# Mutations in a nanobody designed against a deazaflavin-dependent oxidoreductase

The target was a nitroreductase family deazaflavin-dependent oxidoreductase from Mycobacteriales.

Target sequence: MPVSEVKHVNEAVIAEFRANAGKVGGILDGIPVVLLHHTGAKTGQPRITPLCLFELGDRRFVPGSFSGRPIDPAWVHNVRAHPDIRAEIGTHTYTATARELPTTERDPIFNQLAETIPTYAQYQARTERVIPIFELTNLRRIDN

Starting nanobody, numbered sequentially along the chain: EVQLVESGGGLVQAGGSLRLSCVASGITVDGRVIAWYRQPPGNERDWVATIFSKTKLYADSVKGRFTVSRDNAKNTLYLQMNSLEPEDTATYYCWDYSNRIWGQGTLVTVSS

Predicted structure:
Amino acid sequence: MPVSEVKHVNEAVIAEFRANAGKVGGILDGIPVVLLHHTGAKTGQPRITPLCLFELGDRRFVPGSFSGRPIDPAWVHNVRAHPDIRAEIGTHTYTATARELPTTERDPIFNQLAETIPTYAQYQARTERVIPIFELTNLRRIDN
Amino acid sequence: EVQLVESGGGLVQAGGSLRLSCVASGITVDGRVIAWYRQPPGNERDWVATIFSKTKLYADSVKGRFTVSRDNAKNTLYLQMNSLEPEDTATYYCWDYSNRIWGQGTLVTVSS
Repeated sequence: MPVSEVKHVNEAVIAEFRANAGKVGGILDGIPVVLLHHTGAKTGQPRITPLCLFELGDRRFVPGSFSGRPIDPAWVHNVRAHPDIRAEIGTHTYTATARELPTTERDPIFNQLAETIPTYAQYQARTERVIPIFELTNLRRIDN
Repeated sequence: EVQLVESGGGLVQAGGSLRLSCVASGITVDGRVIAWYRQPPGNERDWVATIFSKTKLYADSVKGRFTVSRDNAKNTLYLQMNSLEPEDTATYYCWDYSNRIWGQGTLVTVSS
């Protein structure tokens, strides 16, 4: 399935996010979304990817599920290379650091994610790849 | 199970209009990301339009001429094509992102 088809899906989600104060309707209704601004690991080009934002208390996580595909999505490679990122949440933009969780920390968080959104258990079941989780740390609002 | 069936293609003169339909079964069209693509003869498939929730996006080449819409009661998407040009000649497909399912296509031929 060509990557170009996903491009227009992401464009639609980004457009709705920005038009509705960070809320996205349809099948994503009621699901928190972040627009992750990341830097191409090889190209250095800026990219924006809408992601499900899993909130646990004041901590914020993004899983690299890629719908259970056997490879990591491009944004995972990019944030590993360039962990200082920007995040749009609601109507605000933040700087943040994407910290990849070590396995001992990742597993309990993933279990809580899968209890909350059972689809993530299905994603993990589709692949032998351990789906990574990144925490968004050091959030600092930059839009005044 | 999940199927998308396009219809409404045919032969039309330049400047004319056609409305394409995409009837879904096995899924509901409400709230989903669904798109129209077209494949001109001998060419790759090109993106035409996407509808998601209340957001509609269009390729630059069709903006102002084509309108995508949804009828949830009929579980159907439409592509209204106005001011057709010979360059719009293609097989038109609808596509559901979630299931990665294509319809079989409907041929539109625009004659000068």

Every structure and outcome below came from computation, and no binding was measured.

## Thr50Ala

Thr50Ala, in CDR2, was computed to be strongly unfavorable relative to the starting design, the first incumbent. Threonine had only grazed the target's His8 and Ala12, yet the mutant could not be placed reliably on the target. Such light contact did not explain so large a penalty.

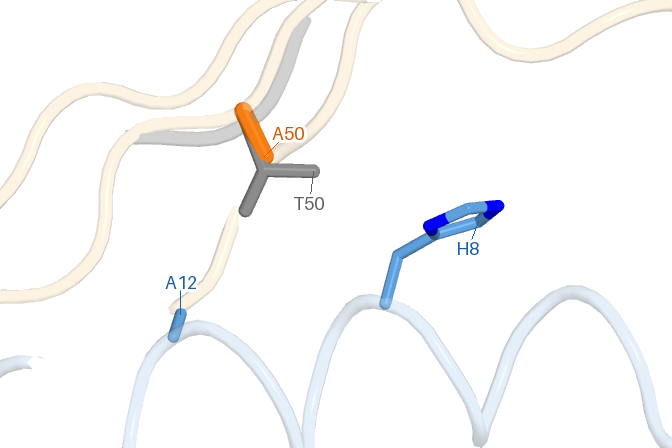
Thr50Ala overlaid on the earlier pose near target His8 and Ala12, with the old side chain gray, the new one orange and target residues blue. Dashes in these pictures mark polar contacts in a single prediction; the description keeps to bonds found in a majority of the models.

## Phe52Ile + Ser53Asn + Thr55Met

This CDR2 triple mutant was computed to be highly unfavorable and was discarded. Phe52 had rested against the target's Ala12, Val13, Val24 and Leu28, while Ser53 and Thr55 had hydrogen-bonded to its Glu16. No dependable binding mode emerged. Removing both hydroxyls may have left the carboxylate poorly satisfied, although no mutation could be blamed individually.

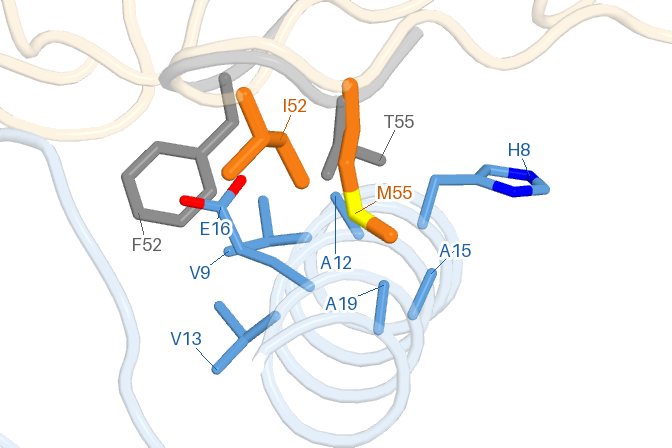
Phe52Ile and Thr55Met overlaid on the earlier pose near target Ala12, Val13, Ala15 and Glu16.

## Tyr97Ile

In CDR3, Tyr97Ile was computed to be unfavorable. The tyrosine had lain against Val9 of the target's N-terminal helix, whereas the mutant's placement was uncertain. Isoleucine is hydrophobic but lacks the reach and flat face of a ring, which may have mattered here.

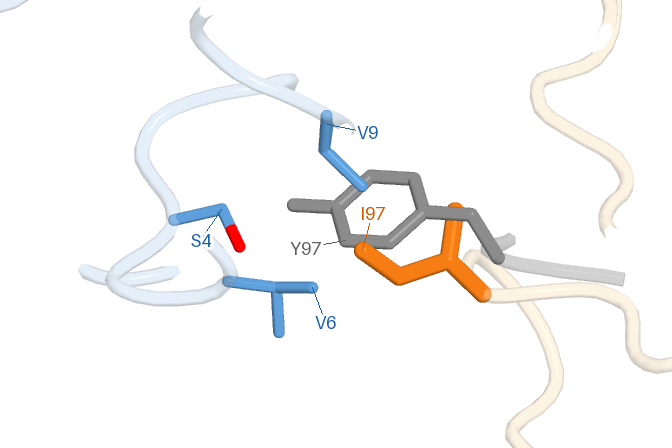
Tyr97Ile with target Ser4, Val6 and Val9.

## Tyr97Val

Tyr97Val was also computed to be unfavorable, and the incumbent kept its tyrosine. With the ring over target Val9 gone, the model again found no convincing arrangement. The two results suggested that short, β-branched side chains covered this part of the helix poorly.

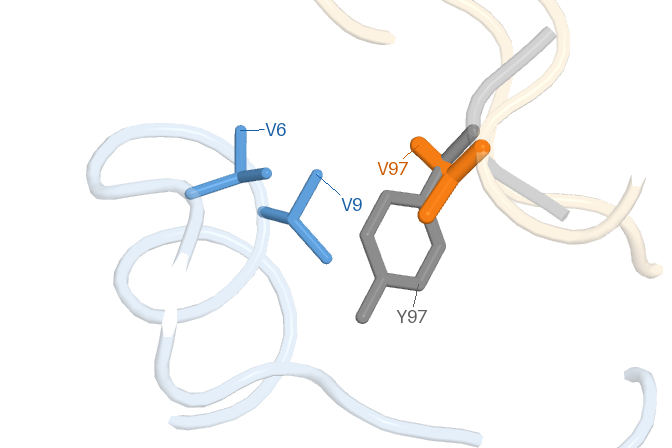
Tyr97Val with target Val6 and Val9.

## Lys54Ser + Leu57His + Ser98Tyr

These mutations, two in CDR2 and one in CDR3, were computed to be markedly unfavorable and were dropped. Lys54 had hydrogen-bonded to target Asn20 and, through its backbone, to Glu16. Leu57 had covered the target's Glu11 and Ala12, and Ser98 had brushed its Ile27. The mutant had no reliable pose, so lost hydrogen bonding, lost nonpolar packing and added bulk all remained possible causes.

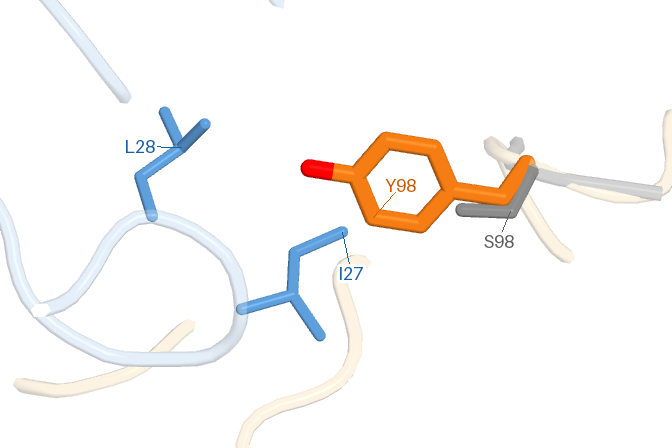
Ser98Tyr overlaid on the earlier pose near target Ile27 and Leu28.

## Thr50Asn

Thr50Asn was computed to be about neutral and was not adopted. Where threonine had scarcely met the helix, asparagine formed a hydrogen bond to the backbone of target His8. Set beside the alanine mutant, this suggested that a compact polar side chain suited the position, though the new bond brought no net advantage.

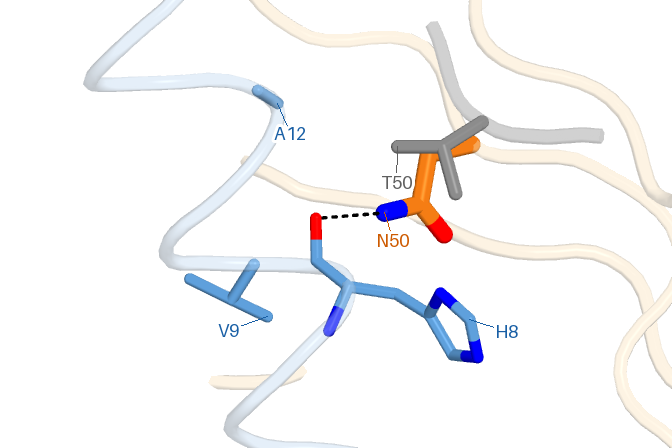
Thr50Asn with target His8, Val9 and Ala12.

## Arg32Leu

The CDR1 mutation Arg32Leu was computed to be favorable, and this mutant became the incumbent. Both side chains made only glancing contact with target Ile27, and the binder's Lys54 lost its packing on target Glu16 and its hydrogen bond to Asn20. Leucine may be a better neighbor for isoleucine than charged arginine, but the contacts did not account for the gain.

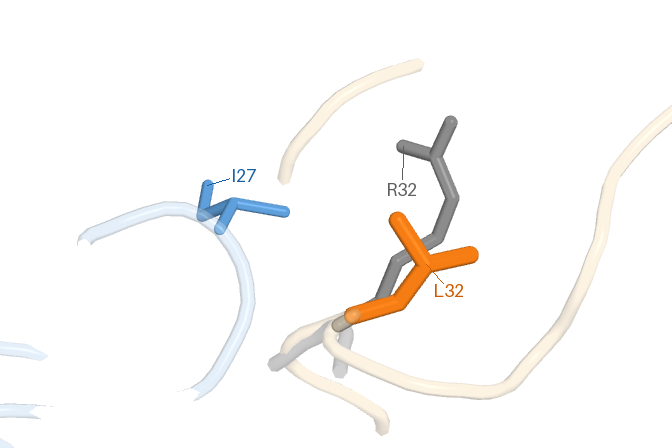
Arg32Leu with target Ile27.

## Tyr97Phe

Tyr97Phe was computed to be essentially neutral, leaving the incumbent in place. Phenylalanine sat against target Val9 just as tyrosine had. The hydroxyl thus appeared dispensable, and the ring was probably what isoleucine and valine had lacked.

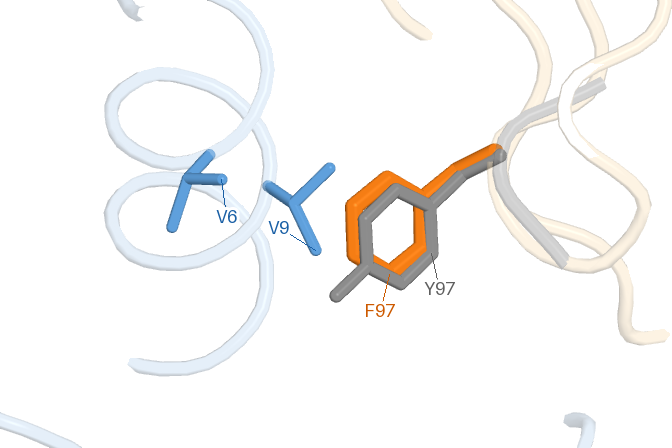
Tyr97Phe with target Val6 and Val9.

## Val33Ile

Val33Ile, in CDR1, was computed to be favorable and was carried forward. The side chain packed against target Val9 both before and after. Isoleucine preserves the β-branch and adds a carbon, so it plausibly filled the space beside this nonpolar residue more completely.

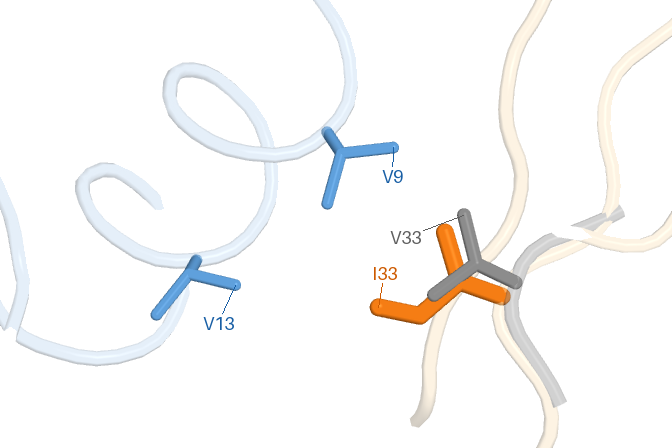
Val33Ile with target Val9 and Val13.

## Lys56Val + Leu57Val + Tyr97Phe

Together, these mutations were computed to be favorable, and all entered the incumbent. CDR2 position 56 made no persistent target contact in either form, and Val57 retained leucine's packing on the target's Glu11 and Ala12. Phe97 extended from target Val9 to Glu5 and Val6.

Elsewhere, binder Tyr37 gained a hydrogen bond to target Glu5, Ser53 gained one to the Gly26 backbone, and Lys54 returned to Glu16. Binder Gly31 lost its backbone bond to target Ile27, while Phe52 and Trp95 came away from Gly25 and Val9, respectively. The interface seemed to have resettled, and no single mutation could be credited, particularly as Tyr97Phe alone had been neutral earlier.

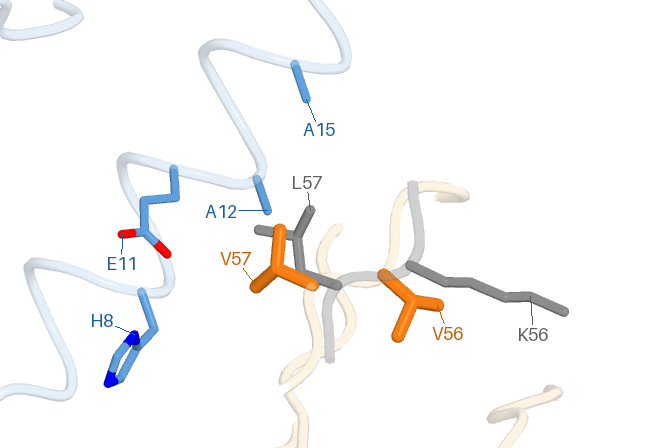
Leu57Val and Lys56Val with target His8, Glu11, Ala12 and Ala15.

## Val57His

Val57His was computed to be severely unfavorable and was rejected. Valine had fitted against the target's Glu11 and Ala12, but the histidine mutant lacked a credible pose, as had the earlier mutant containing His57. A polar ring probably matched the small methyl surface of Ala12 poorly.

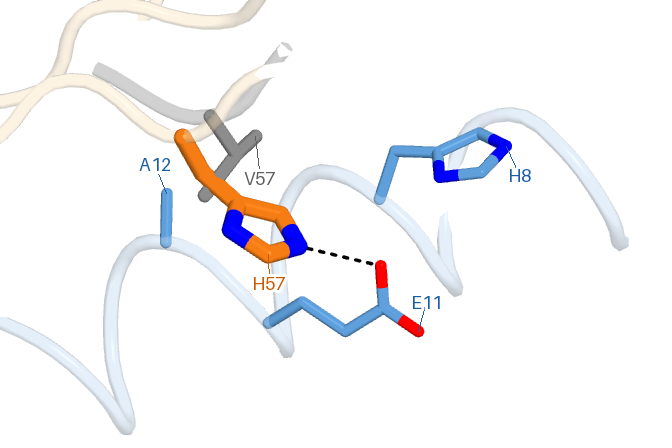
Val57His with target His8, Glu11 and Ala12.

## Val57Asn

Val57Asn was likewise computed to be strongly unfavorable, so valine stayed. Close packing gave way to marginal contact with the target's Glu11, Ala12 and Ala15. The contacts recently gained by binder Tyr37, Ser53 and Lys54 disappeared, although Gly31 regained target Ile27 and Phe52 regained Gly25. With leucine and valine accommodated and both polar replacements penalized, position 57 appeared to need an aliphatic side chain.

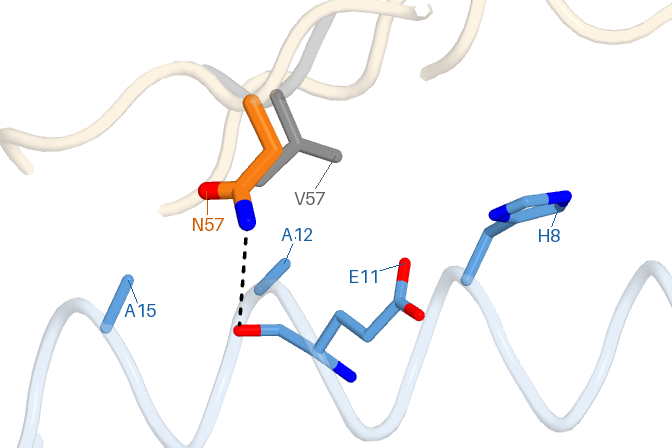
Val57Asn with target His8, Glu11, Ala12 and Ala15.

## Phe52Val

Phe52Val was computed to be favorable and gave a new incumbent. Valine kept the contacts with the target's Ala12, Val13 and Glu16 but no longer reached Val24 or Leu28. Binder Gly31 recovered its backbone hydrogen bond to target Ile27, Ile33 now packed on that same residue, and Thr50 settled against Ala12. In exchange, the Tyr37 bond to target Glu5, the Ser53 bond to Gly26 and the Lys54 packing on Glu16 were lost. Removing the ring may have let neighboring binder residues approach the target more closely.

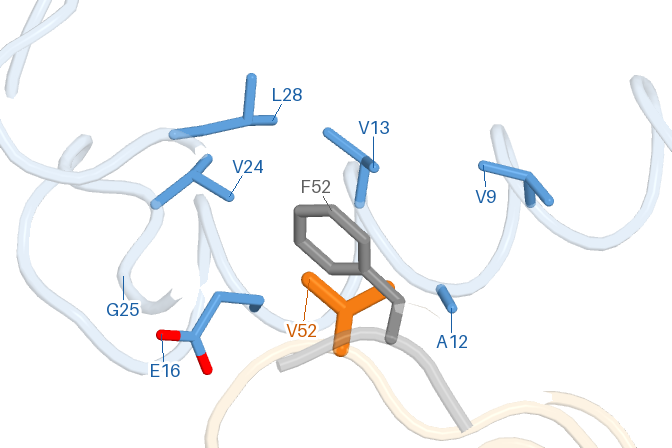
Phe52Val with target Ala12, Val13, Glu16, Val24 and Leu28.

## Val29Leu + Ser98Leu + Arg100Asn

This combination was computed to be roughly neutral and was not retained. CDR1 position 29 had no lasting target contact with either side chain, and in CDR3, Leu98 lost serine's faint contact with target Ile27. Arg100 had skimmed the target's Met1 and Ser67, whereas Asn100 packed on Met1, as Phe97 now also did. These peripheral changes either mattered little or offset one another.

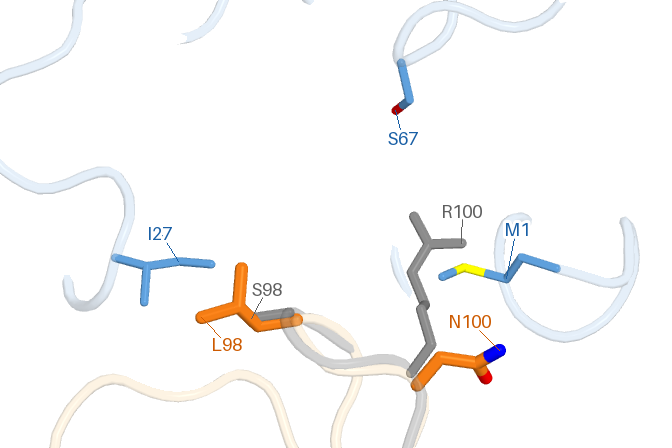
Arg100Asn and Ser98Leu with target Met1, Ile27 and Ser67.

## Thr50Ile

Thr50Ile was computed to be highly unfavorable, and threonine was kept. Contact actually broadened, from target Ala12 alone to His8, Val9 and Ala12, but binder Arg100 now lay near the like-charged target Arg69. A larger nonpolar side chain may have crowded the helix and shifted the binder. Because alanine had also been penalized and asparagine tolerated, albeit in the starting design, polarity may have mattered as much as size.

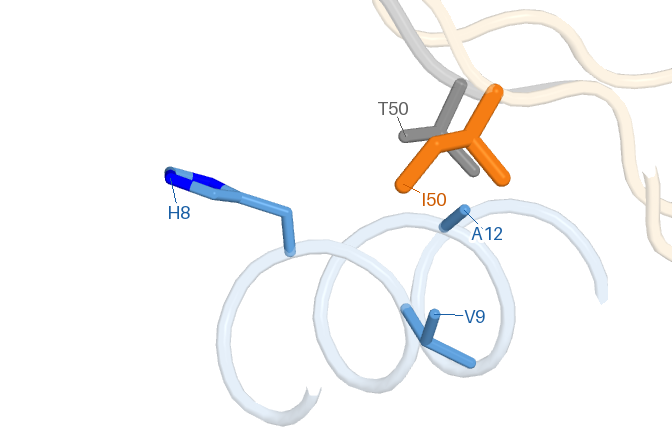
Thr50Ile with target His8, Val9 and Ala12.

## The resulting design and the target's preferences

The best design carried Arg32Leu + Val33Ile + Phe52Val + Lys56Val + Leu57Val + Tyr97Phe. It was computed to be far more favorable than the starting nanobody, with a confidently predicted interface.

Final sequence: EVQLVESGGGLVQAGGSLRLSCVASGITVDGLIIAWYRQPPGNERDWVATIVSKTVVYADSVKGRFTVSRDNAKNTLYLQMNSLEPEDTATYYCWDFSNRIWGQGTLVTVSS

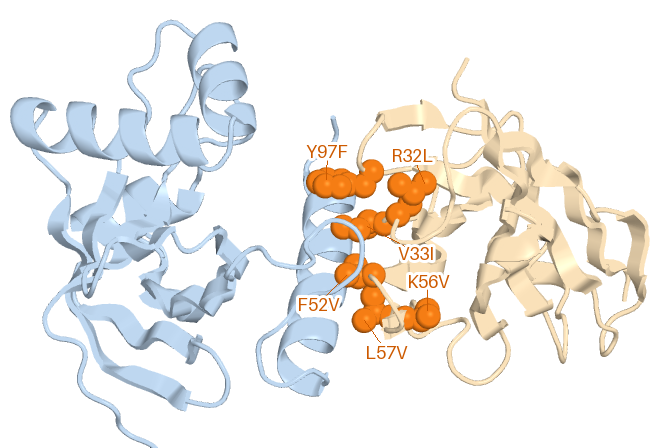
The whole final complex, with the target pale blue, the binder pale orange and side chains that differ from the start as orange spheres.

The predictions favored a binder that covered one face of the target's N-terminal helix and reached the adjoining loop. Target Val9 was enclosed by Ile33, Trp95 and Phe97, with isoleucine preferred over valine at binder position 33 and an aromatic ring preferred at 97. Target Ala12 was met by Thr50, Val52 and Val57, favoring a compact polar residue at 50, valine over phenylalanine at 52 and an aliphatic residue at 57. Leucine was preferred to arginine at 32, for unclear reasons.

Around this core, the hydroxyls of binder Ser53 and Thr55 bonded to target Glu16, and the Gly31 backbone paired with that of target Ile27. Framework residues Tyr37 and Trp102 lay against target Glu5, and Trp47 against His8. None of these binder positions was mutated alone, so their importance was inferred mainly from the models.

The predictions disfavored alanine or isoleucine at binder position 50, histidine or asparagine at 57, and isoleucine or valine at 97. Added contact alone was no assurance of stronger predicted binding, and the favored side chains were those whose size and polarity appeared to match the helix surface.